Side-chain swaps in a minibinder against an aphid DUF659 protein

The target was a DUF659 domain-containing protein from Aphidinae, possibly a single domain of it.

Target sequence: MIHVTCLAHGMHRIAEEIRRHFPNVDKLISRVKQVFLKAPSRTILFKTEAPVIPLPPEPILTRWGTWLQAASYYCQYFKEIYKVLQLLDSNDAVSIREAKIIVTDRSVEMKT

Starting binder sequence: GSSELAEAIKEAAKAALRLLKELLEESKDFEEAEEIIEEAQEAFEEIIEEFAREGPSDITALLKAAVKLAERFARVVEIIKRRG

Here is the predicted structure of the unmutated complex.
């Protein structure tokens, strides 16, 4: 007999195990959000260059559903995110440099 | 390269299936467990085959693989919820 709480816990374990194998997705979500966090001029640029898509979602990465929503957003709108990031100057912030590295990195490691 | 992405997908799917089997073995609905495991296994194998043929393991391929694997797992969860 499985309790409802035991089933929910087991499903969370499985979801977290899947996520654990894609740490660079977590990194992408976090770094790109940081570029636009508390950055009015970059937010204006984003809205100008990609007016039909929402701003990058909040990186609450401790929740499976929120992680999936964020990963799906970047999968769907990757071209627009890449374009906006390429318009930013890497010298303006570490977050910009780091985000640009992630979106152009073709040797991304999957595991340590 | 592309072998690293394919291996990551294989390892993630294998780990997820192992945990799913453990969860369903604790269930009272054992006659349905085989059907759920087989469906999940087929879905994950389909994803593994897709990305075994893909090119370099850039962040776009990573995103696609992660989302597809997670969406298929979410469907398995919905099946379990309906039957549970």
């Amino acid at each position: 007999m499985i309790h409802v709480t035991c089933l929910a816990h087991g499903m969370h374990r499985i979801a977290e195990e899947i996520r654990r194998h894609f740490p660079n997705v977590d990194k992408l979500i976090s770094r790109v959000k940081q570029v636009f966090l508390k950055a009015p001029s970059r937010t204006i640029l984003f809205k100008t260059e990609a007016p039909v898509i929402p701003l990058p979602p909040e990186p609450i990465l401790t929740r499976w559903g929120t992680w999936l929503q964020a990963a799906s957003y970047y999968c769907q709108y990757f071209k627009e995110i890449y374009k906006v990031l390429q318009l930013l100057d890497s010298n303006d912030a570490v977050s910009i440099r780091e985000a640009k590295i992630i979106v152009t990195d073709r040797s991304v490691e999957m595991k340590t | 390269g592309s072998s690293e992405l394919a291996e990551a997908i294989k390892e993630a799917a294998k780990a997820a299936l192992r945990l799913l089997k453990e969860l369903l073995e604790e269930s009272k609905d054992f006659e349905e467990a085989e059907e759920i495991i087989e469906e999940a296994q087929e879905a994950f194998e389909e994803i593994i085959e897709e990305f075994a043929r893909e090119g370099p393991s850039d962040i776009t391929a990573l995103l696609k693989a992660a989302v597809k694997l997670a969406e298929r797992f979410a469907r398995v969860v919905e099946i379990i919820k309906r039957r549970g």

All structures and binding outcomes described here were predicted computationally, and none was measured.

(1) The first variant carried A15Y in helix 1 of the binder, where the alanine lay against target E17. Introducing it brought a large decline in predicted binding. The variant could not be placed reliably on the target, so its contacts were unknown. An aromatic ring was probably too bulky for a spot where a methyl group already reached the target. The starting design remained the current lead.

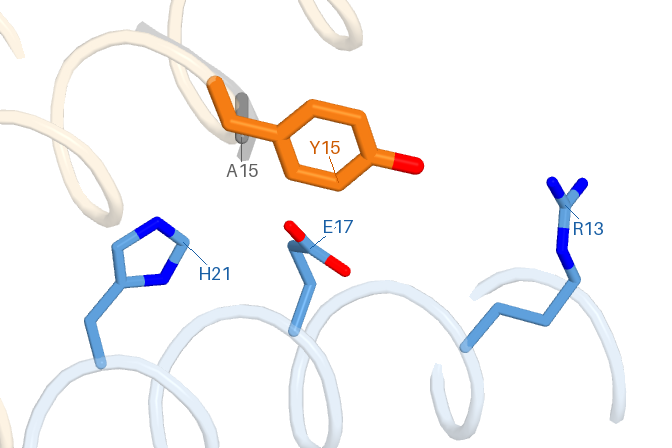
A15Y, overlaid on the earlier design's pose near target R13, E17 and H21, with the old side chain gray, the new one orange and target residues blue. Throughout, dashed lines are the polar contacts of just the one model drawn; some don't hold up in repeat predictions, and the text doesn't count them.

(2) I59K+A70Y altered helix 3. Binder I59 had rested against target F78, I102 and V103, and binder A70 against target W64 and L68. With these swaps made, binding was expected to be much poorer. No dependable pose emerged, and the pair was dropped. Either a charge in a hydrophobic patch or a large ring in place of alanine could have been responsible.

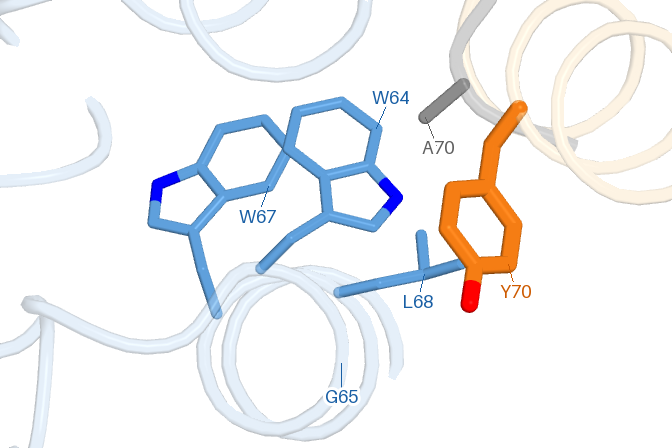
A70Y, overlaid on the earlier design's pose beside target W64, G65, W67 and L68.

(3) T60L replaced a helix 3 threonine that only grazed target F78. Introduced into the current lead, it produced a gain in predicted binding. The leucine settled against F78, although binder I9 lost contact with target F22. A longer, wholly nonpolar side chain probably covered the aromatic ring better than threonine could. This variant became the current lead.

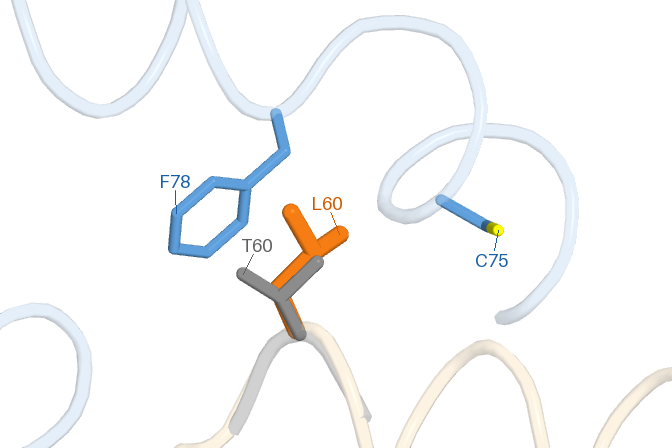
T60L with target C75 and F78.

(4) L62F+E71L also lay in helix 3. Binder L62 had contacted target F22, V25, V108 and M110, whereas binder E71 had no persistent partner. The modeled complex suggested that the pair tightened binding. The new phenylalanine met target F22 and N24, and the new leucine brushed target L68. Binder I59 exchanged target V103 for L28, and binder A8 left target M110. Aromatic packing or the removal of a charge near a hydrophobic surface may have helped. Both swaps were carried forward.

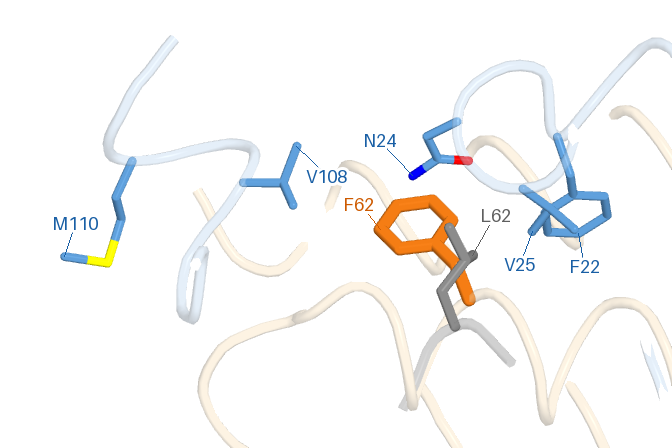
L62F with target F22, N24, V25, V108 and M110.

(5) A15L+L69N changed the helix 1 alanine facing target E17 and a helix 3 leucine lying across target I18 and F22. On the prediction, this was a heavy loss for binding. The variant had no trustworthy pose and was discarded. Leucine may have crowded position 15, as tyrosine seemed to, while asparagine would have put a polar amide against two nonpolar side chains.

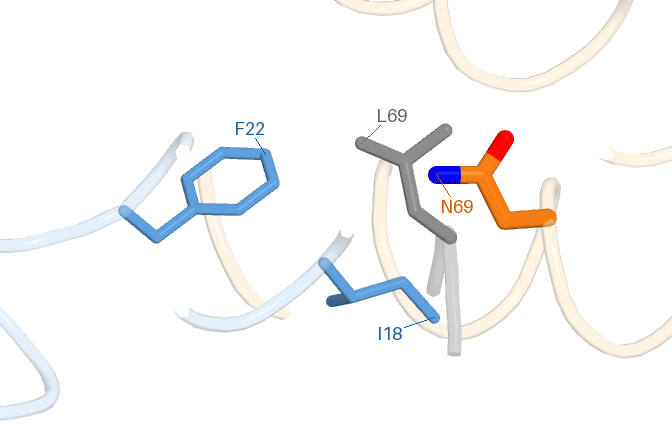
L69N with target I18 and F22.

(6) A8W+A15Q enlarged two alanines in helix 1. Binder A8 had lightly touched target H21 and F22, and binder A15 had adjoined target E17. Introducing the pair gave a decline in predicted binding. The tryptophan reached target F22 and P23, and the glutamine met E17 and H21. Other contacts formed too, but binder I59 and L63 both lost target L28. Added bulk on helix 1 may have shifted helix 3 in its seat. Neither swap was kept.

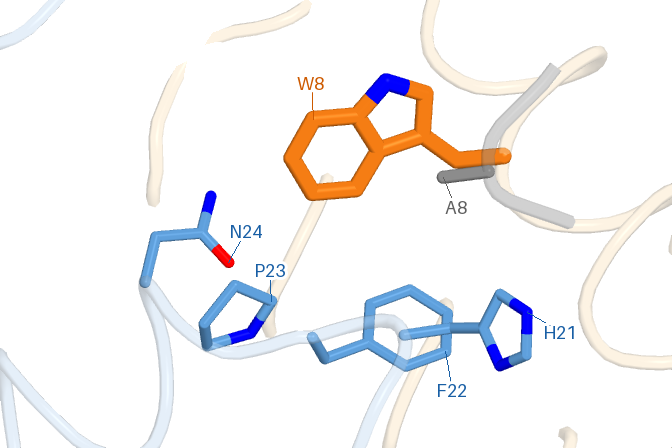
A8W with target H21, F22, P23 and N24.

(7) In L20N+A66D, the binder's helix 1 leucine had only skimmed target I14, while its helix 3 alanine sat against target F22 and W67. With these swaps, binding was likely to be far poorer. No reliable complex was obtained, and the current lead stood. A larger, charged group between two aromatic rings was a plausible cause, although the asparagine may have contributed.

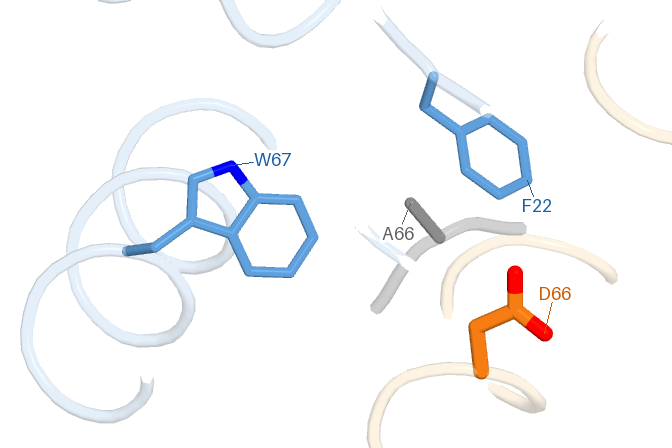
A66D, overlaid on the earlier design's pose beside target F22 and W67.

(8) E78S shortened a helix 3 glutamate that had no lasting contact with the target. In the current lead, it produced no net change in predicted binding. The serine likewise found no partner, and a new backbone hydrogen bond between binder S57 and target S107 brought no evident benefit. Position 78 appeared to lie outside the working interface, and the glutamate was retained.

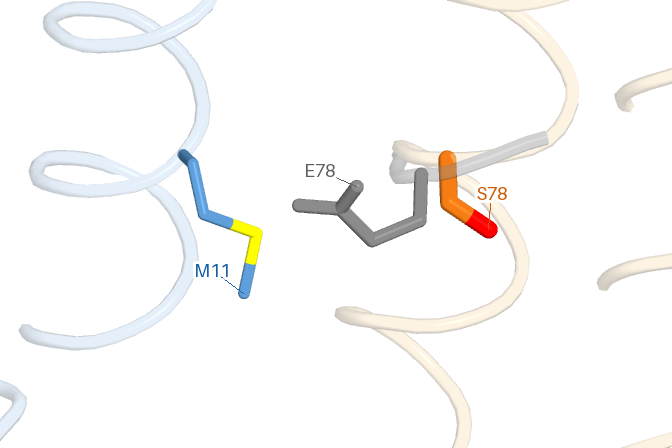
E78S with target M11.

(9) S27H+F73V combined a loop swap with one in helix 3. Binder S27 had contacted target I2, and binder F73 target I14 and I18. The modeled complex pointed to tighter binding. The histidine kept I2 and added target C6, while the valine kept both isoleucines and added target M11. Binder L69 lost target F22. Longer reach from the loop or an easier fit at position 73 could have explained the gain. The pair entered the current lead.

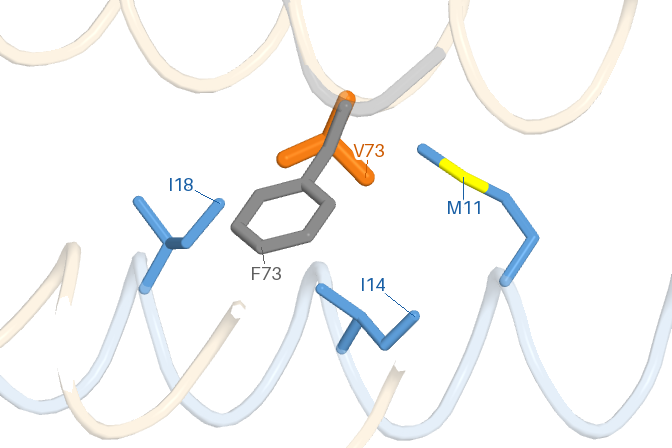
F73V with target M11, I14 and I18.

(10) I9M+A66M put methionines at a helix 1 position that had just grazed target F22 and at the helix 3 alanine beside target F22 and W67. The prediction counted this as a large loss for binding. The variant could not be docked with confidence and was set aside. Methionine is nonpolar and flexible, so if position 66 was responsible, the difficulty was probably one of size.

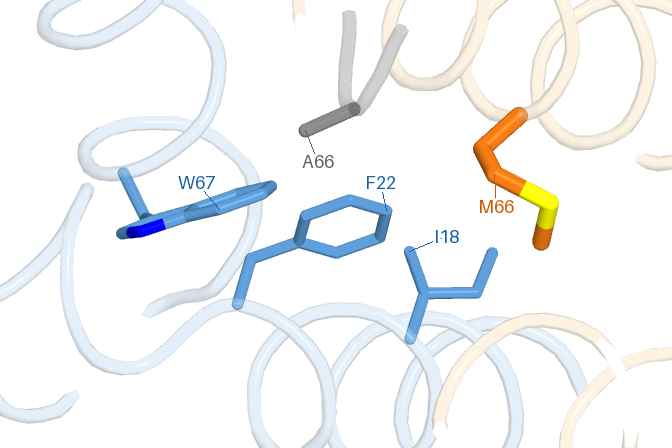
A66M, overlaid on the earlier design's pose among target I18, F22 and W67.

(11) A12I+D58S changed a helix 1 alanine lying against target H21 and a loop aspartate in slight contact with target D105 and R106. Introducing them led to a steep decline in predicted binding. The isoleucine spread over target I18, H21 and F22, and the serine remained peripheral. Helix 3 gained contacts, but binder A15, A16 and L19 lost target E17, I18 and R13, respectively. The branched side chain may have wedged helix 1 away, though losing the aspartate could also have mattered. Both swaps were dropped.

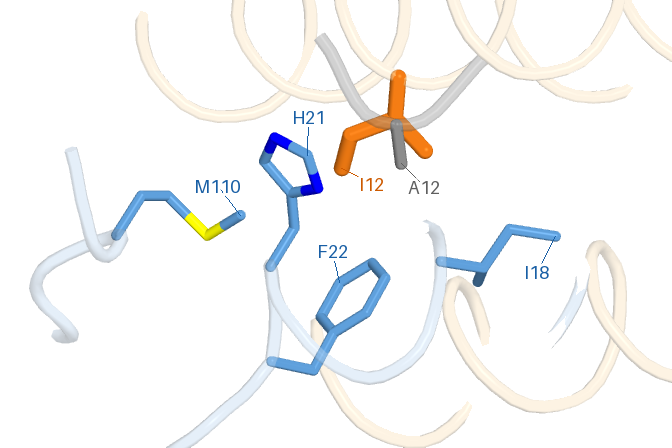
A12I with target I18, H21, F22 and M110.

(12) L60F+F62Y enlarged two helix 3 residues. Binder L60 had leaned on target F78, and binder F62 on target F22 and N24. With both swaps made, binding was expected to be much weaker. F60 touched target C75 as well as F78, while Y62 kept only F22. Binder A16, L20 and I59 lost target I18, I14 and L28, respectively, suggesting that the extra bulk had unsettled both helices. The current lead was unchanged.

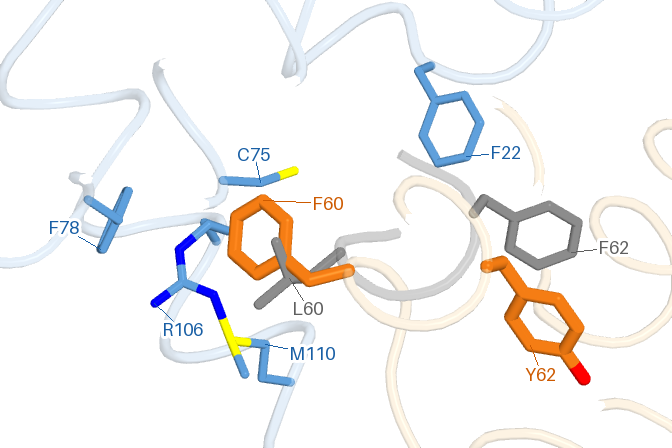
L60F+F62Y with target F22, C75, F78, R106 and M110, the old binder overlaid on the new pose.

(13) A65L+V77I lengthened a helix 3 alanine that brushed target F22 and a valine in the same helix that rested on target M11. Placed in the current lead, the pair produced a large loss in predicted binding. The leucine held no stable contact, while the isoleucine reached target M11 and H12. Some contacts appeared elsewhere, but binder F30 lost target I2, and binder I59 lost target N24 and L28. These shifts did not clearly explain so large a loss. The pair was not kept.

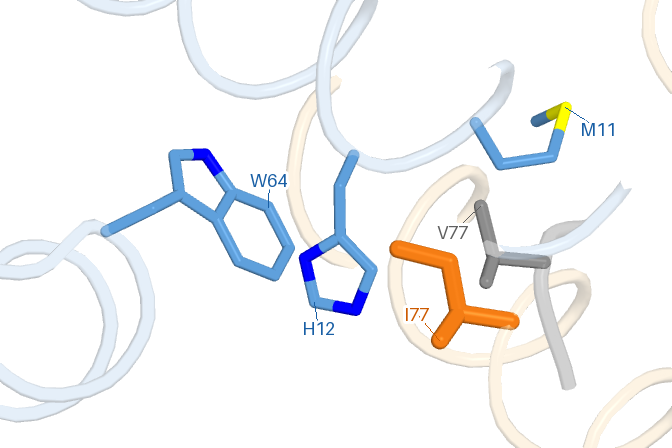
V77I with target M11, H12 and W64, the old binder overlaid on the new pose.

(14) A70I+V73I lay a turn apart in helix 3. Binder A70 had made only glancing contact with target M11, I18, W67 and L68, while binder V73 lay against target M11, I14 and I18. The modeled complex indicated that the pair tightened binding. I70 nestled among target I18, W64, W67 and L68, and I73 kept M11 and I14. Binder A12 gained target I18, although binder L63 lost target C75 and F78. Isoleucine at 70 plausibly filled a hollow that alanine left open and that tyrosine may have overfilled, but neither swap was tested alone. This variant became the current lead.

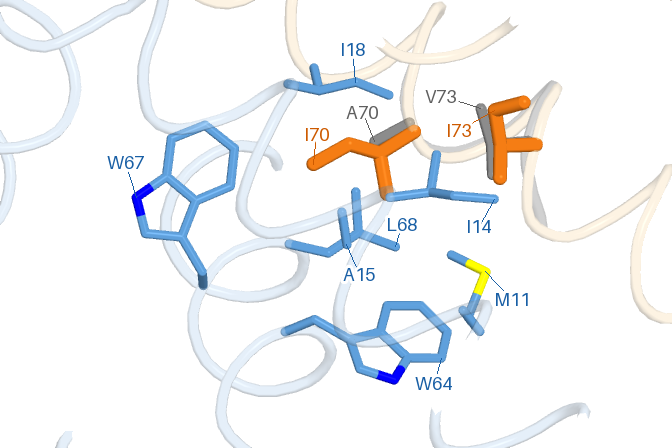
A70I+V73I with target M11, I14, A15, I18, W64, W67 and L68.

(15) G1Y+A66Y replaced the binder's terminal glycine, which had no regular target contact, and the helix 3 alanine next to target F22 and W67. As predicted by the model, the result was a severe loss for binding. No credible pose was found, and the variant was discarded. Since position 1 lay clear of the target, crowding at position 66 was the likelier cause.

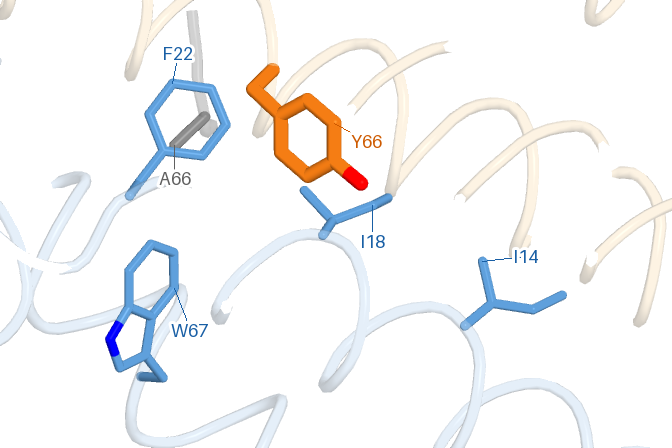
A66Y, overlaid on the earlier design's pose among target I14, I18, F22 and W67.

(16) A15S+I73T added hydroxyl groups at the helix 1 position facing target E17 and the helix 3 position touching target M11 and I14. Introducing them gave no appreciable shift in predicted binding. The serine formed a hydrogen bond to E17, and the threonine kept both of isoleucine's partners, while binder L23 lost target G10. Serine was apparently small enough for position 15, and threonine preserved the branched shape at 73, though opposing effects may have cancelled. The current lead was retained.

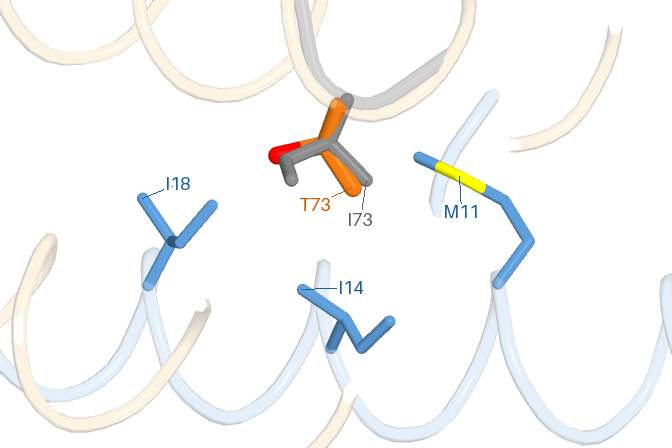
I73T with target M11, I14 and I18.

(17) D29M+A66D changed a binder loop aspartate that grazed target M1, along with the helix 3 alanine against target F22 and W67. With this pair, binding was likely to be far worse. The complex could not be modeled reliably, and the swaps were dropped. A66D had now fared the same way with two different companions, strengthening the inference that aspartate did not suit this close, aromatic site.

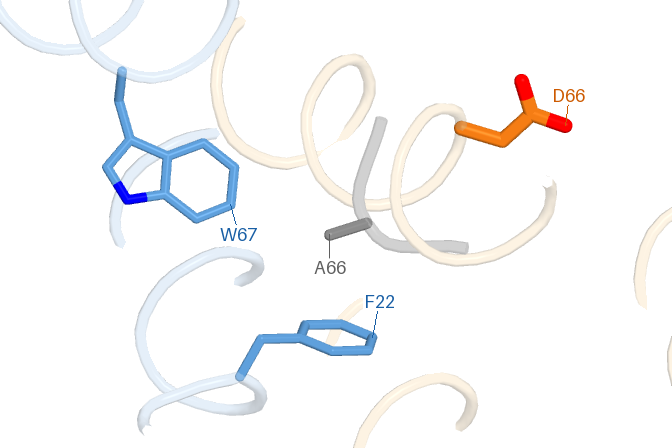
A66D, overlaid on the earlier design's pose next to target F22 and W67.

(18) A8L+A66L replaced a helix 1 alanine touching target F22 and the helix 3 alanine touching target F22 and W67. Introduced into the current lead, the pair produced a large loss in predicted binding. It yielded no dependable pose and was not kept. Charged, aromatic and aliphatic replacements at 66 had all accompanied large losses, which suggested a lack of room, although each came with a second swap.

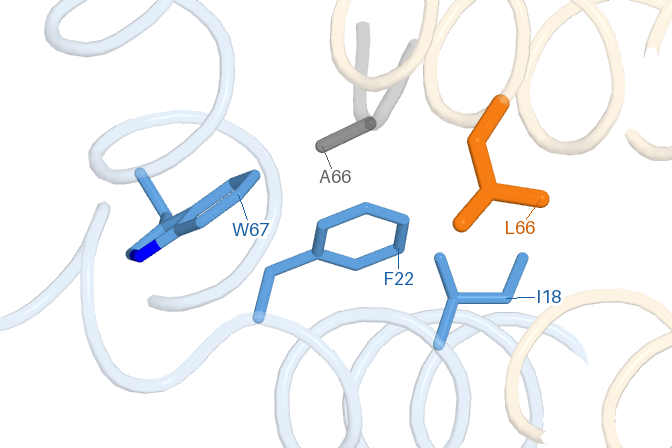
A66L, overlaid on the earlier design's pose among target I18, F22 and W67.

(19) F62E+L63A altered neighbors in helix 3. Binder F62 had lain against target F22 and N24, and binder L63 against target V25, L28, A71 and Y74. The modeled complex suggested essentially unchanged binding. The glutamate hydrogen-bonded to N24, and the alanine kept only V25. Binder I9 and A12 gained target F22 and binder K64 gained target C75, while binder A8 lost F22 and A12 lost target I18. The hydrogen bond and this resettling may have offset the lost packing. The current lead stood.

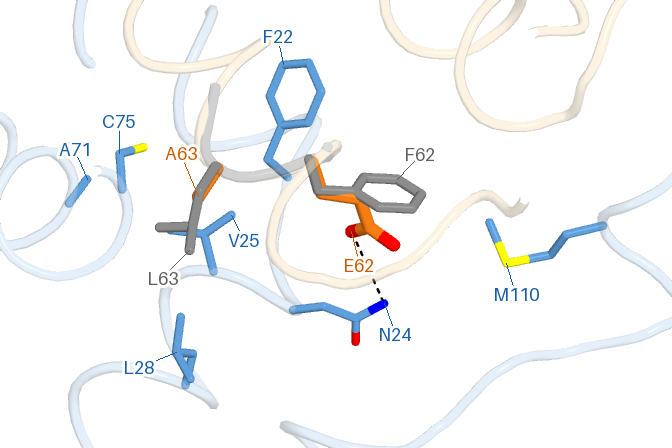
F62E+L63A with target F22, N24, V25, L28, A71, C75 and M110.

The best design overall was variant 14, which differed from the start by S27H+T60L+L62F+A70I+E71L+F73I. It was predicted to bind far better than the starting design, with a confidently modeled interface.

Final binder sequence: GSSELAEAIKEAAKAALRLLKELLEEHKDFEEAEEIIEEAQEAFEEIIEEFAREGPSDILAFLKAAVKLILRIARVVEIIKRRG

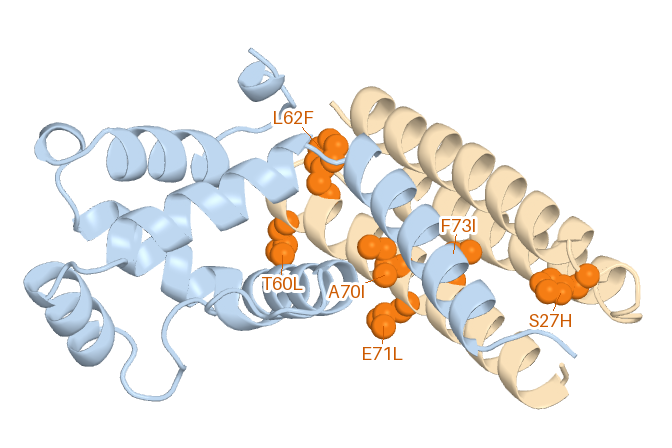
The whole final complex, with the target pale blue, the binder pale orange and side chains that differ from the start as orange spheres.

The predictions favored a largely hydrophobic interface carried by binder helix 3, with side chains matched to the available space. Leucine at 60 suited target F78, the only gain traced to a single swap. The best design also had isoleucine at 70 among target I18, W64, W67 and L68, leucine at 71 beside target L68, and nonpolar residues at 59 and 69. A compact branched residue sufficed at 73, over target M11 and I14. Phenylalanine at 62 and leucine at 63 fitted near target F22 and V25, though glutamate and alanine together did about as well. Along the other edge, binder L19 and L23 lay on the target helix bearing G10 and I14, binder E22 formed a salt bridge with target R13, and histidine at 27 reached target I2 and C6.

The predictions most consistently favored keeping alanine at binder position 66, against target F22 and W67, and alanine or serine at 15, facing target E17. With less certainty, because the swaps came in pairs, they argued against bulk at 8, 12, 65 and 77, aromatic rings at 60 and 70, tyrosine at 62, and charged or polar groups at 59 and 69. Extra contacts at a swapped residue were no assurance of better predicted binding, particularly when other parts of the binder lost their hold.